Biochemist: What are we starting from? I have these sequences.

Target, a DUF309 domain-containing protein from Deinococcus: MQERLKKGILLFNARQYWEAHEAWEELWMQATGDDRKALSVLILFAAAMHKRWVHGSLTHRNFHKAQRHLNEIPCLFEGINLCSLKETVWQALSDPEVTPEIPLD

Binder, an antibody Fv: VH: EVQLQQSGAELVKPGASVKLSCTASGFTFTQYLMHWVKQRPEQGLEWIGRISPASGETKYDPKFQGKATITADTSSNAAYLQLSSLTSEDTAVYFCARLDYDSSYWGQGTLVTVSS VL: DIVLTQSPASLAVSLGQRATISCRASESVSKGGIDYLHWYQQKPGQPPKLLIYRASNLASGIPTRFSGSGSRTDFTLTINPVEADDVATYYCQQLLISPKAFGGGTKLEIK

This is the structural model for those sequences.
Amino acid sequence: MQERLKKGILLFNARQYWEAHEAWEELWMQATGDDRKALSVLILFAAAMHKRWVHGSLTHRNFHKAQRHLNEIPCLFEGINLCSLKETVWQALSDPEVTPEIPLD
Amino acid sequence: EVQLQQSGAELVKPGASVKLSCTASGFTFTQYLMHWVKQRPEQGLEWIGRISPASGETKYDPKFQGKATITADTSSNAAYLQLSSLTSEDTAVYFCARLDYDSSYWGQGTLVTVSS
Amino acid sequence: DIVLTQSPASLAVSLGQRATISCRASESVSKGGIDYLHWYQQKPGQPPKLLIYRASNLASGIPTRFSGSGSRTDFTLTINPVEADDVATYYCQQLLISPKAFGGGTKLEIK
Repeated sequence: MQERLKKGILLFNARQYWEAHEAWEELWMQATGDDRKALSVLILFAAAMHKRWVHGSLTHRNFHKAQRHLNEIPCLFEGINLCSLKETVWQALSDPEVTPEIPLD
Repeated sequence: EVQLQQSGAELVKPGASVKLSCTASGFTFTQYLMHWVKQRPEQGLEWIGRISPASGETKYDPKFQGKATITADTSSNAAYLQLSSLTSEDTAVYFCARLDYDSSYWGQGTLVTVSS
Repeated sequence: DIVLTQSPASLAVSLGQRATISCRASESVSKGGIDYLHWYQQKPGQPPKLLIYRASNLASGIPTRFSGSGSRTDFTLTINPVEADDVATYYCQQLLISPKAFGGGTKLEIK
């Protein structure tokens, strides 16, 4: 697993969504094809969580944009099931007790 | 359309157990939390607990720990509420519900009557 | 655990007048600037029906004579004007943290 990808996962699981977003953007800038779309999904999930819980955003725009990218790629990216993550992020946008977690190993 | 269809009324004896079902349709079952709510005759609403069908994680009101067990079966799109060691205080209507960010969907309720 | 205290327990209001129902939380039900408090209407023999979500947002299909206000710990449901169809029991519920408790309910009657 790429070092910056793992760093973003650790930050995301620690609820540091802005920092996770930044870590993955650095990787995204060099990515192409399906890898770029997969990183966009992760970035947009982090952005959705950050906007909801830090800025009180009431919209789901970033989540729906992530979902559109995800519809164009496989669920599995570098050992991460993006389709399962989508389900828990959606639950977390509705219920503050739900904290999405990206499993490591 | 979103629907939650609950199992039929139960008449049971004290000390027995009962398992109630709630079958979901019209939405992706694993994407939403399923809640259970108790209402005794002419009484208020009591939140029992909820389950994430995706992870199997449950949360309960401490008053119902040891009394209630919530499970889910993703192959049948059903959530279950099992009530153990029944007493007259368990006589109530039991609702399942999907409680969302901006909407709610409720089953029709299942009456459980505990009678000697 | 967050306790929700509704007042009054029952309320009699003339047709066309304003009804005001209070829900007070023992702790804040806000996170990230969002109040996780919902209002429901329940008529005998029916499941609850969502009226107001997240303190002040009107649920789909609910008439504009229902409104919600307040934040953090103090919340109000307002029905104005009251109509005959509004005879029911009203509940608040917090959805911030388990147990996702309901208030004790408020019975609304006409007269």

Structural biologist: The structures and binding effects here are all computed, not measured. Numbering runs sequentially along each chain, with H: for heavy, L: for light and no prefix for the target.

The heavy chain meets a target helix. H:T30 hydrogen-bonds to E87 and Q91, H:S52 to Q91 and H:Y32 to W90, with H:Q31 and H:L33 packed alongside. H:Y101 lies against R52, L58, H60 and S94. The light chain covers W53, L58 and the loop from D95 to E97, where L:K100 forms salt bridges and L:S98 hydrogen-bonds to E97.

Biochemist: H:Q31, in CDR-H1, rests against E87 and W90. Does H:Q31M compromise binding relative to the start?

Structural biologist: No, it's a large predicted improvement, and this candidate becomes the incumbent, the design to beat. Methionine keeps those neighbours and also reaches F63. Its flexible, nonpolar chain probably suits the aromatic surface of F63 and W90 better than a polar amide does.

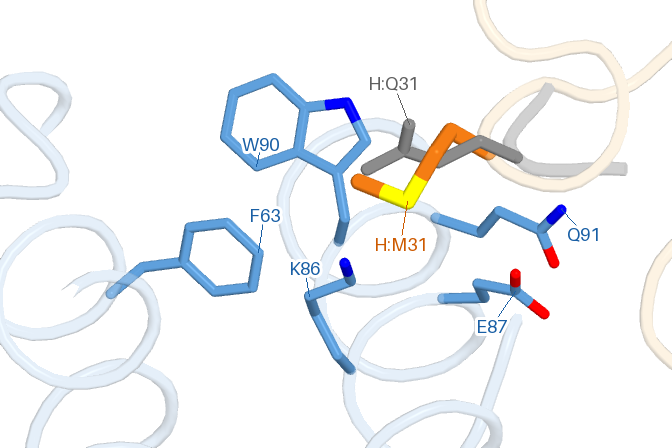
H:Q31M beside F63, K86, E87, W90 and Q91, with the old side chain gray, the new one orange and target residues blue. Dashes in these pictures mark polar contacts in a single prediction; a bond that most other predictions lack is treated as absent in the text.

Biochemist: L:G32, in CDR-L1, only grazes R52, W53 and G56. If we add L:G32A, would binding suffer?

Structural biologist: No, predicted binding actually improves, so the incumbent now carries both mutations. The added methyl group sits against W53. It likely fills a little space beside the ring, and alanine may also make the loop less floppy.

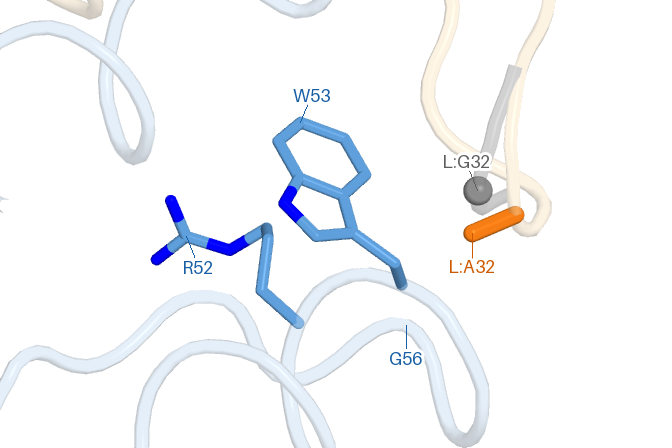
L:G32A with target residues R52, W53 and G56.

Biochemist: H:Y32, in CDR-H1, leans on W90. What consequence do you predict for H:Y32L?

Structural biologist: Probably much weaker engagement, so the incumbent stays. Leucine only skims W90, Q91 and S94. H:Y101 gains a hydrogen bond to H60 and L:R54 meets L58, without making up the loss. I infer that W90 needs the reach and flat face of an aromatic ring, beyond mere hydrophobicity.

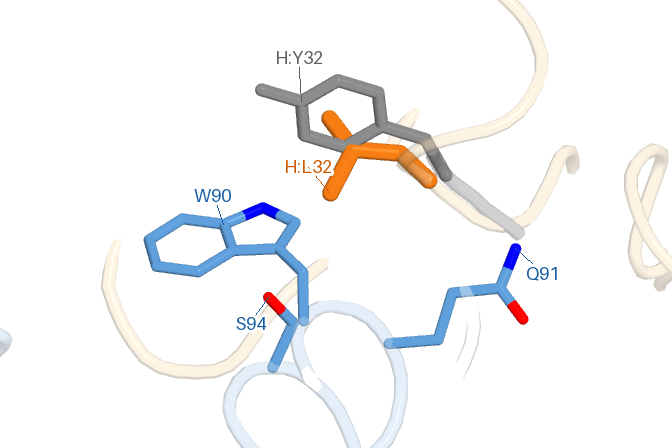
H:Y32L near W90, Q91 and S94.

Biochemist: L:I97, in CDR-L3, lies against E97. How should L:I97R rank against the incumbent?

Structural biologist: About level in predicted binding, and it isn't kept. Arginine beside glutamate suggests a salt bridge, but none appears, and the new side chain hardly reaches E97. Opposite charges need the right geometry to pair.

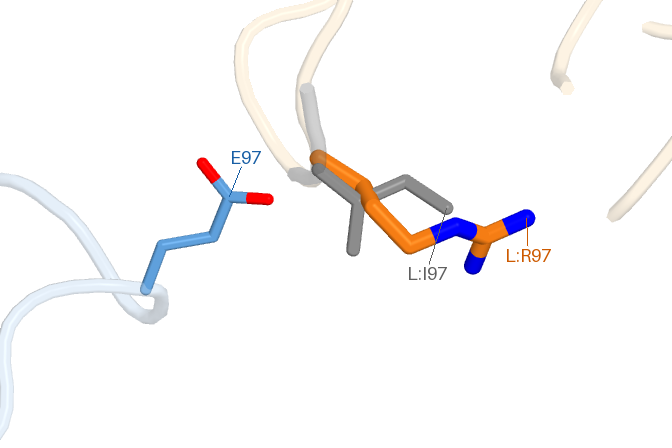
L:I97R and the target's E97.

Biochemist: In the incumbent, L:K31 of CDR-L1 rests on W53. Would L:K31R make the binder better?

Structural biologist: Probably not; predicted binding looks unchanged, so lysine stays. Arginine keeps W53 and hydrogen-bonds to the backbone of P96, but it also comes close to the positively charged R15. The attraction and repulsion may cancel.

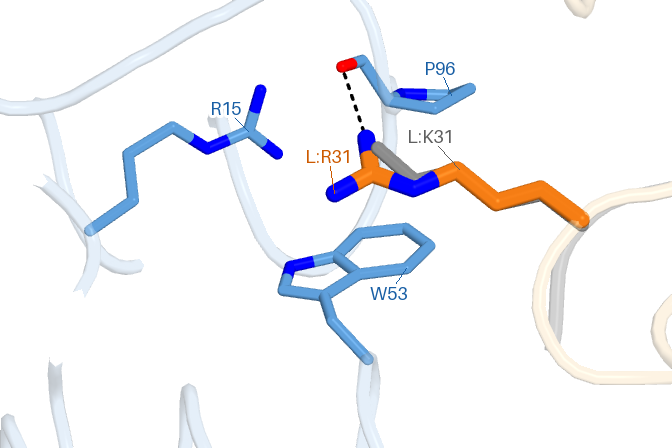
L:K31R among R15, W53 and P96.

Biochemist: H:M31 now contacts F63, K86, E87 and W90. What does H:M31R do to affinity?

Structural biologist: It sharply reduces predicted affinity, and methionine stays. Arginine makes a salt bridge with E87, hydrogen-bonds to Q67 and still touches W90. However, it gives up F63 and puts a positive charge near K86. H:T30 also loses its hydrogen bond to E87, and H:Y101 its contact with R52. With glutamine also ranking below methionine, this spot seems to prefer a nonpolar side chain.

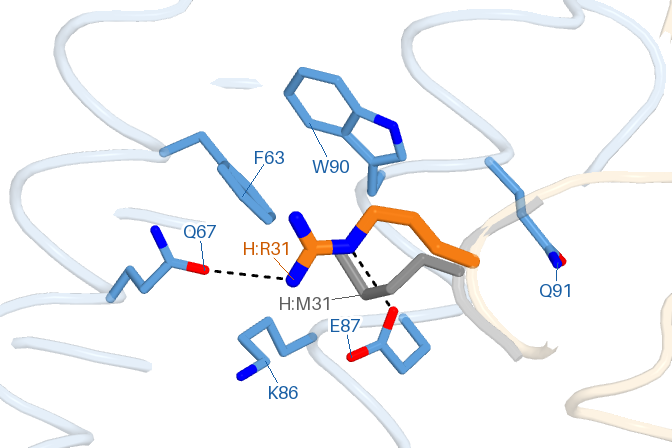
H:M31R with F63, Q67, K86, E87 and W90.

Biochemist: L:L96, in CDR-L3, sits against P96. Does L:L96K compromise binding?

Structural biologist: No, it's predicted to match the incumbent, which we retain. Lysine only brushes D95, P96 and E97, pairing with neither acid. Meanwhile L:K31 settles against P96 and hydrogen-bonds to its backbone, perhaps compensating for the leucine.

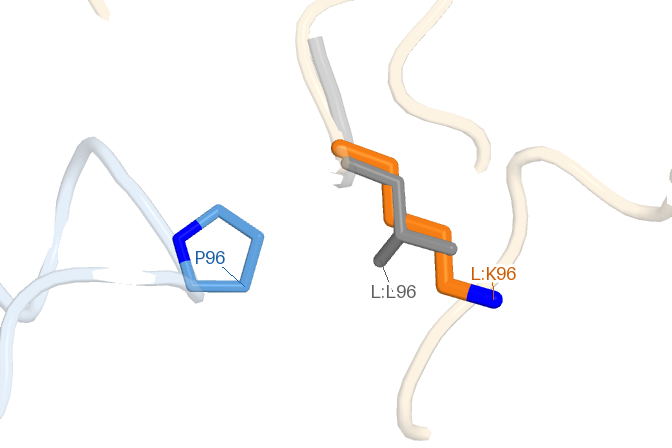
L:L96K next to P96.

Biochemist: Back to L:I97 and its contact with E97. With L:I97V, would binding suffer?

Structural biologist: No, it's expected to hold steady, and the incumbent stands. Valine is a carbon smaller yet still lies against E97, so that extra carbon seems to contribute little.

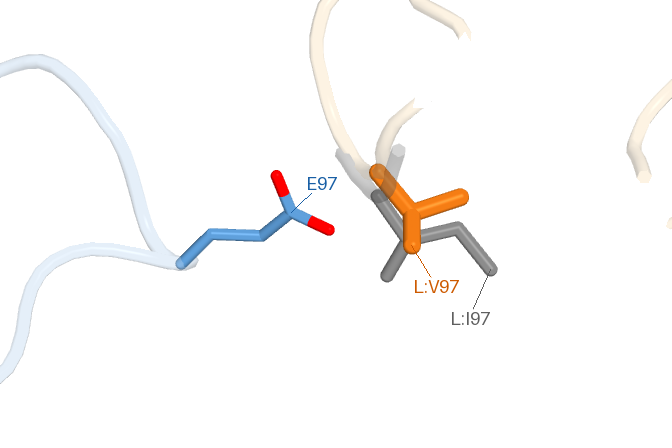
L:I97V alongside E97.

Biochemist: And your prediction for L:I97L, at that same contact?

Structural biologist: Probably no change in engagement, so isoleucine remains. Leucine branches at a different point and also touches E97. Since arginine, valine and leucine all come out level, the side chain here appears to matter little.

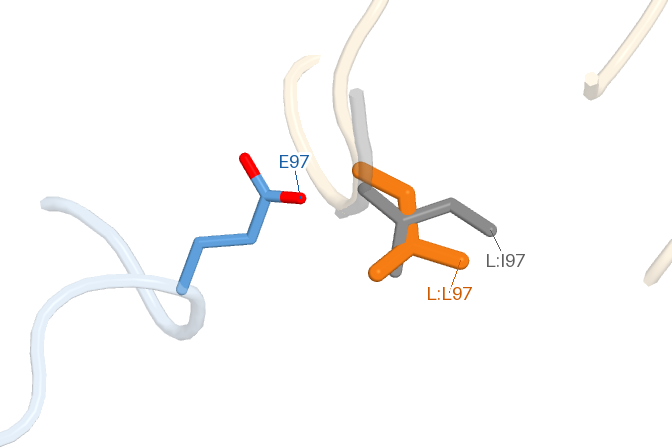
L:I97L beside the target's E97.

Biochemist: H:A54, in CDR-H2, makes only glancing contact with E87, T88 and Q91. Where would H:A54F rank?

Structural biologist: Below the incumbent in predicted binding, so it's dropped. Phenylalanine does contact S84, E87 and T88, but those residues are polar. A large, rigid ring may fit poorly there, or shield them from water while offering no hydrogen bonds in return.

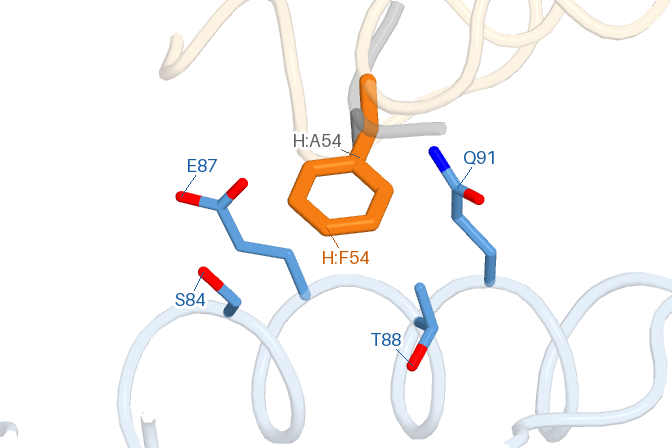
H:A54F near S84, E87, T88 and Q91.

Biochemist: H:L33, in CDR-H1, nestles against Q91, D95 and V98. Would H:L33S make the binder better?

Structural biologist: Probably not; the prediction is worse, and leucine stays. Serine loses D95 and V98 and scarcely reaches Q91. Although some of those neighbours are polar, leucine's bulk likely fills a space between them that serine leaves open.

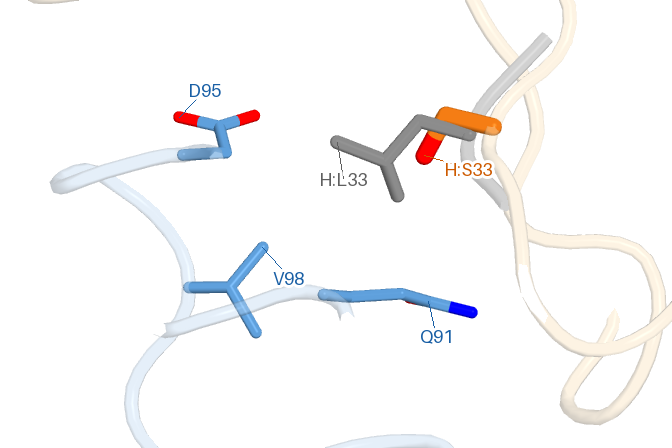
H:L33S with Q91, D95 and V98.

Biochemist: L:K100, in CDR-L3, forms salt bridges with D95 and E97. What does L:K100N do to affinity?

Structural biologist: It greatly lowers computed affinity, so we keep lysine. The shorter, neutral asparagine has no lasting contact with the target. Elsewhere, H:Y101 trades its packing against R52 and H60 for a hydrogen bond to H60, L:Y36 gains a hydrogen bond to R52, and L:I34 leaves G56. The likeliest cause is the loss of a positive charge anchoring the acidic loop.

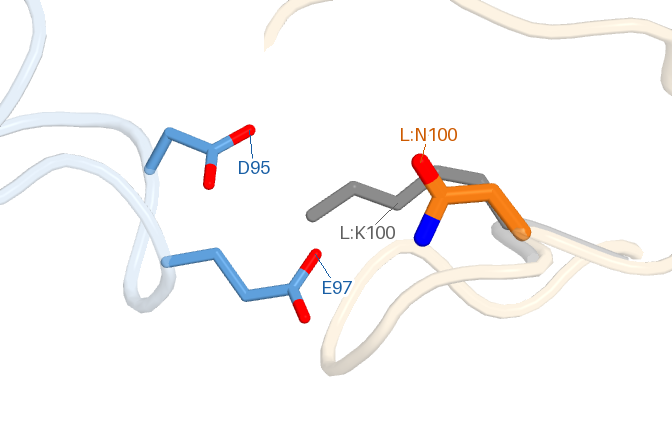
L:K100N with target residues D95 and E97.

Biochemist: Return to H:Y32, against W90. Does H:Y32K compromise binding?

Structural biologist: Yes, it's predicted to, and tyrosine stays. Lysine makes only faint contact with W90 and Q91. As with leucine, H:Y101 hydrogen-bonds to H60 and L:R54 meets L58, and here H:Y101 also lets go of R52. Neither replacement sits firmly against W90, which supports the case for the ring.

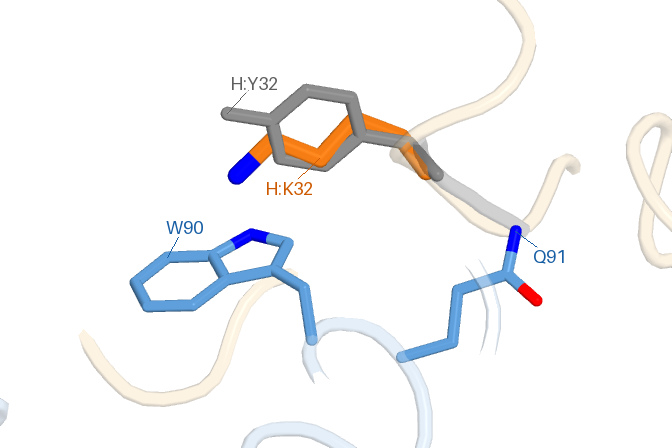
H:Y32K near W90 and Q91.

Biochemist: H:Y101, in CDR-H3, contacts R52, H60 and S94 in the incumbent. If we make H:Y101Q, would binding suffer?

Structural biologist: No, predicted binding holds steady, and the incumbent is unchanged. Glutamine gives up R52 and H60 but stays against S94, with a hydrogen bond from its own backbone, while L:R54 comes to rest on L58. Those gains may offset the loss, or the ring may contribute less than its size suggests.

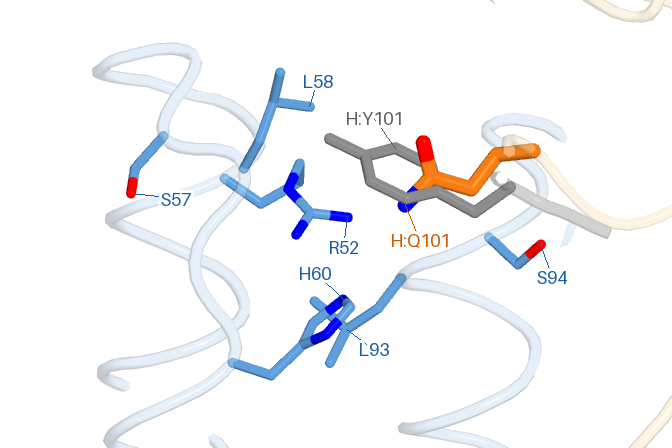
H:Y101Q among R52, L58, H60 and S94.

Biochemist: L:R54, in CDR-L2, just brushes L58 in the incumbent. What do you predict for L:R54T?

Structural biologist: Probably no change in engagement, so it isn't carried forward. Threonine is similarly marginal against L58, and H:Y101 exchanges its R52 contact for a hydrogen bond to H60. The position seems too peripheral for its length or charge to count for much.

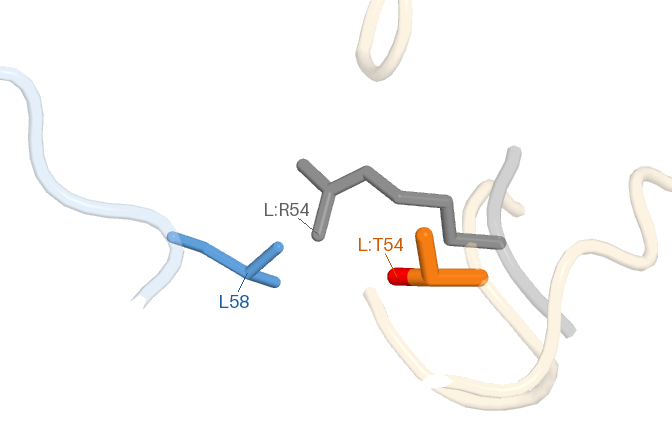
L:R54T beside L58.

Biochemist: Take H:A54 again, just within reach of E87, T88 and Q91. How does H:A54L rank?

Structural biologist: Level with the incumbent in predicted binding, so alanine remains. Leucine settles against E87 and T88. Being smaller and more flexible than phenylalanine, it may be easier to accommodate, but neither suggests that this polar surface rewards hydrophobic bulk.

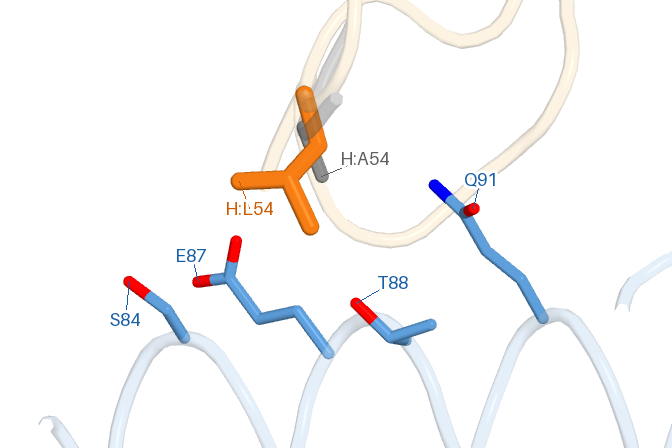
H:A54L with S84, E87, T88 and Q91.

Biochemist: Would H:Y101N, replacing the ring that meets R52, H60 and S94, make the binder better?

Structural biologist: Probably not; it looks unchanged in the predictions and isn't adopted. Asparagine keeps only S94, and L:R54 again moves against L58. It comes out level without the hydrogen bond seen with glutamine, so neither that bond nor the ring seems essential.

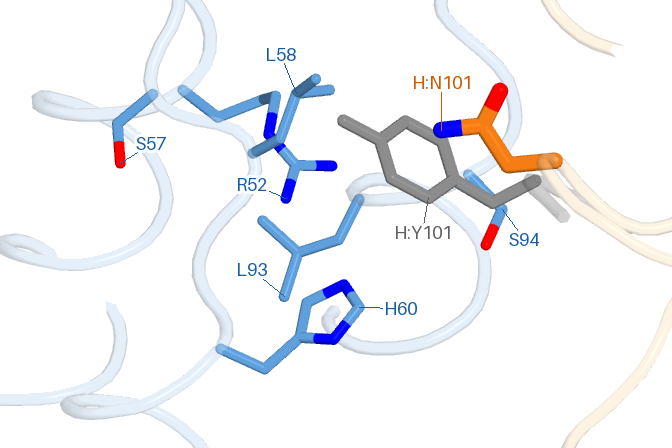
H:Y101N near R52, L58, H60 and S94.

Biochemist: Which design is best overall?

Structural biologist: The one carrying H:Q31M and L:G32A. It's predicted to bind far better than the start, and its interface is modelled with confidence, though real binding is untested.

Final sequences: VH: EVQLQQSGAELVKPGASVKLSCTASGFTFTMYLMHWVKQRPEQGLEWIGRISPASGETKYDPKFQGKATITADTSSNAAYLQLSSLTSEDTAVYFCARLDYDSSYWGQGTLVTVSS VL: DIVLTQSPASLAVSLGQRATISCRASESVSKAGIDYLHWYQQKPGQPPKLLIYRASNLASGIPTRFSGSGSRTDFTLTINPVEADDVATYYCQQLLISPKAFGGGTKLEIK

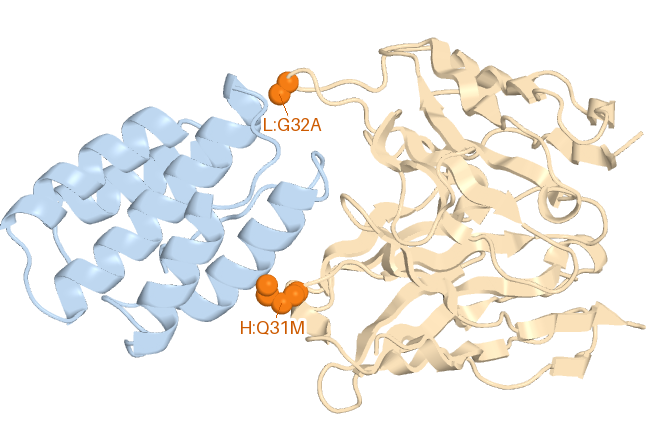
The final complex, with the target pale blue, the binder pale orange and the side chains that differ from the start as orange spheres.

Biochemist: So what does this target want from a binder?

Structural biologist: The predictions favor nonpolar cover for its aromatic residues and a positive charge for its acidic loop. That means methionine at H:31 against F63 and W90, an aromatic tyrosine at H:32 against W90, and alanine's methyl at L:32 against W53. They also favor leucine's bulk at H:33, between Q91, D95 and V98, and lysine at L:100, reaching D95 and E97. The hydrogen bonds from H:T30, H:S52 and L:S98 persist in the final model, but no candidate replaces those residues.

L:31, L:54, L:96, L:97 and H:101 tolerate the replacements tried, with no predicted gain. The predictions argue against arginine at H:31 near K86, removing the ring at H:32, shrinking H:33 to serine, giving up the charge at L:100, and placing a large aromatic at H:54 against the polar face of the helix.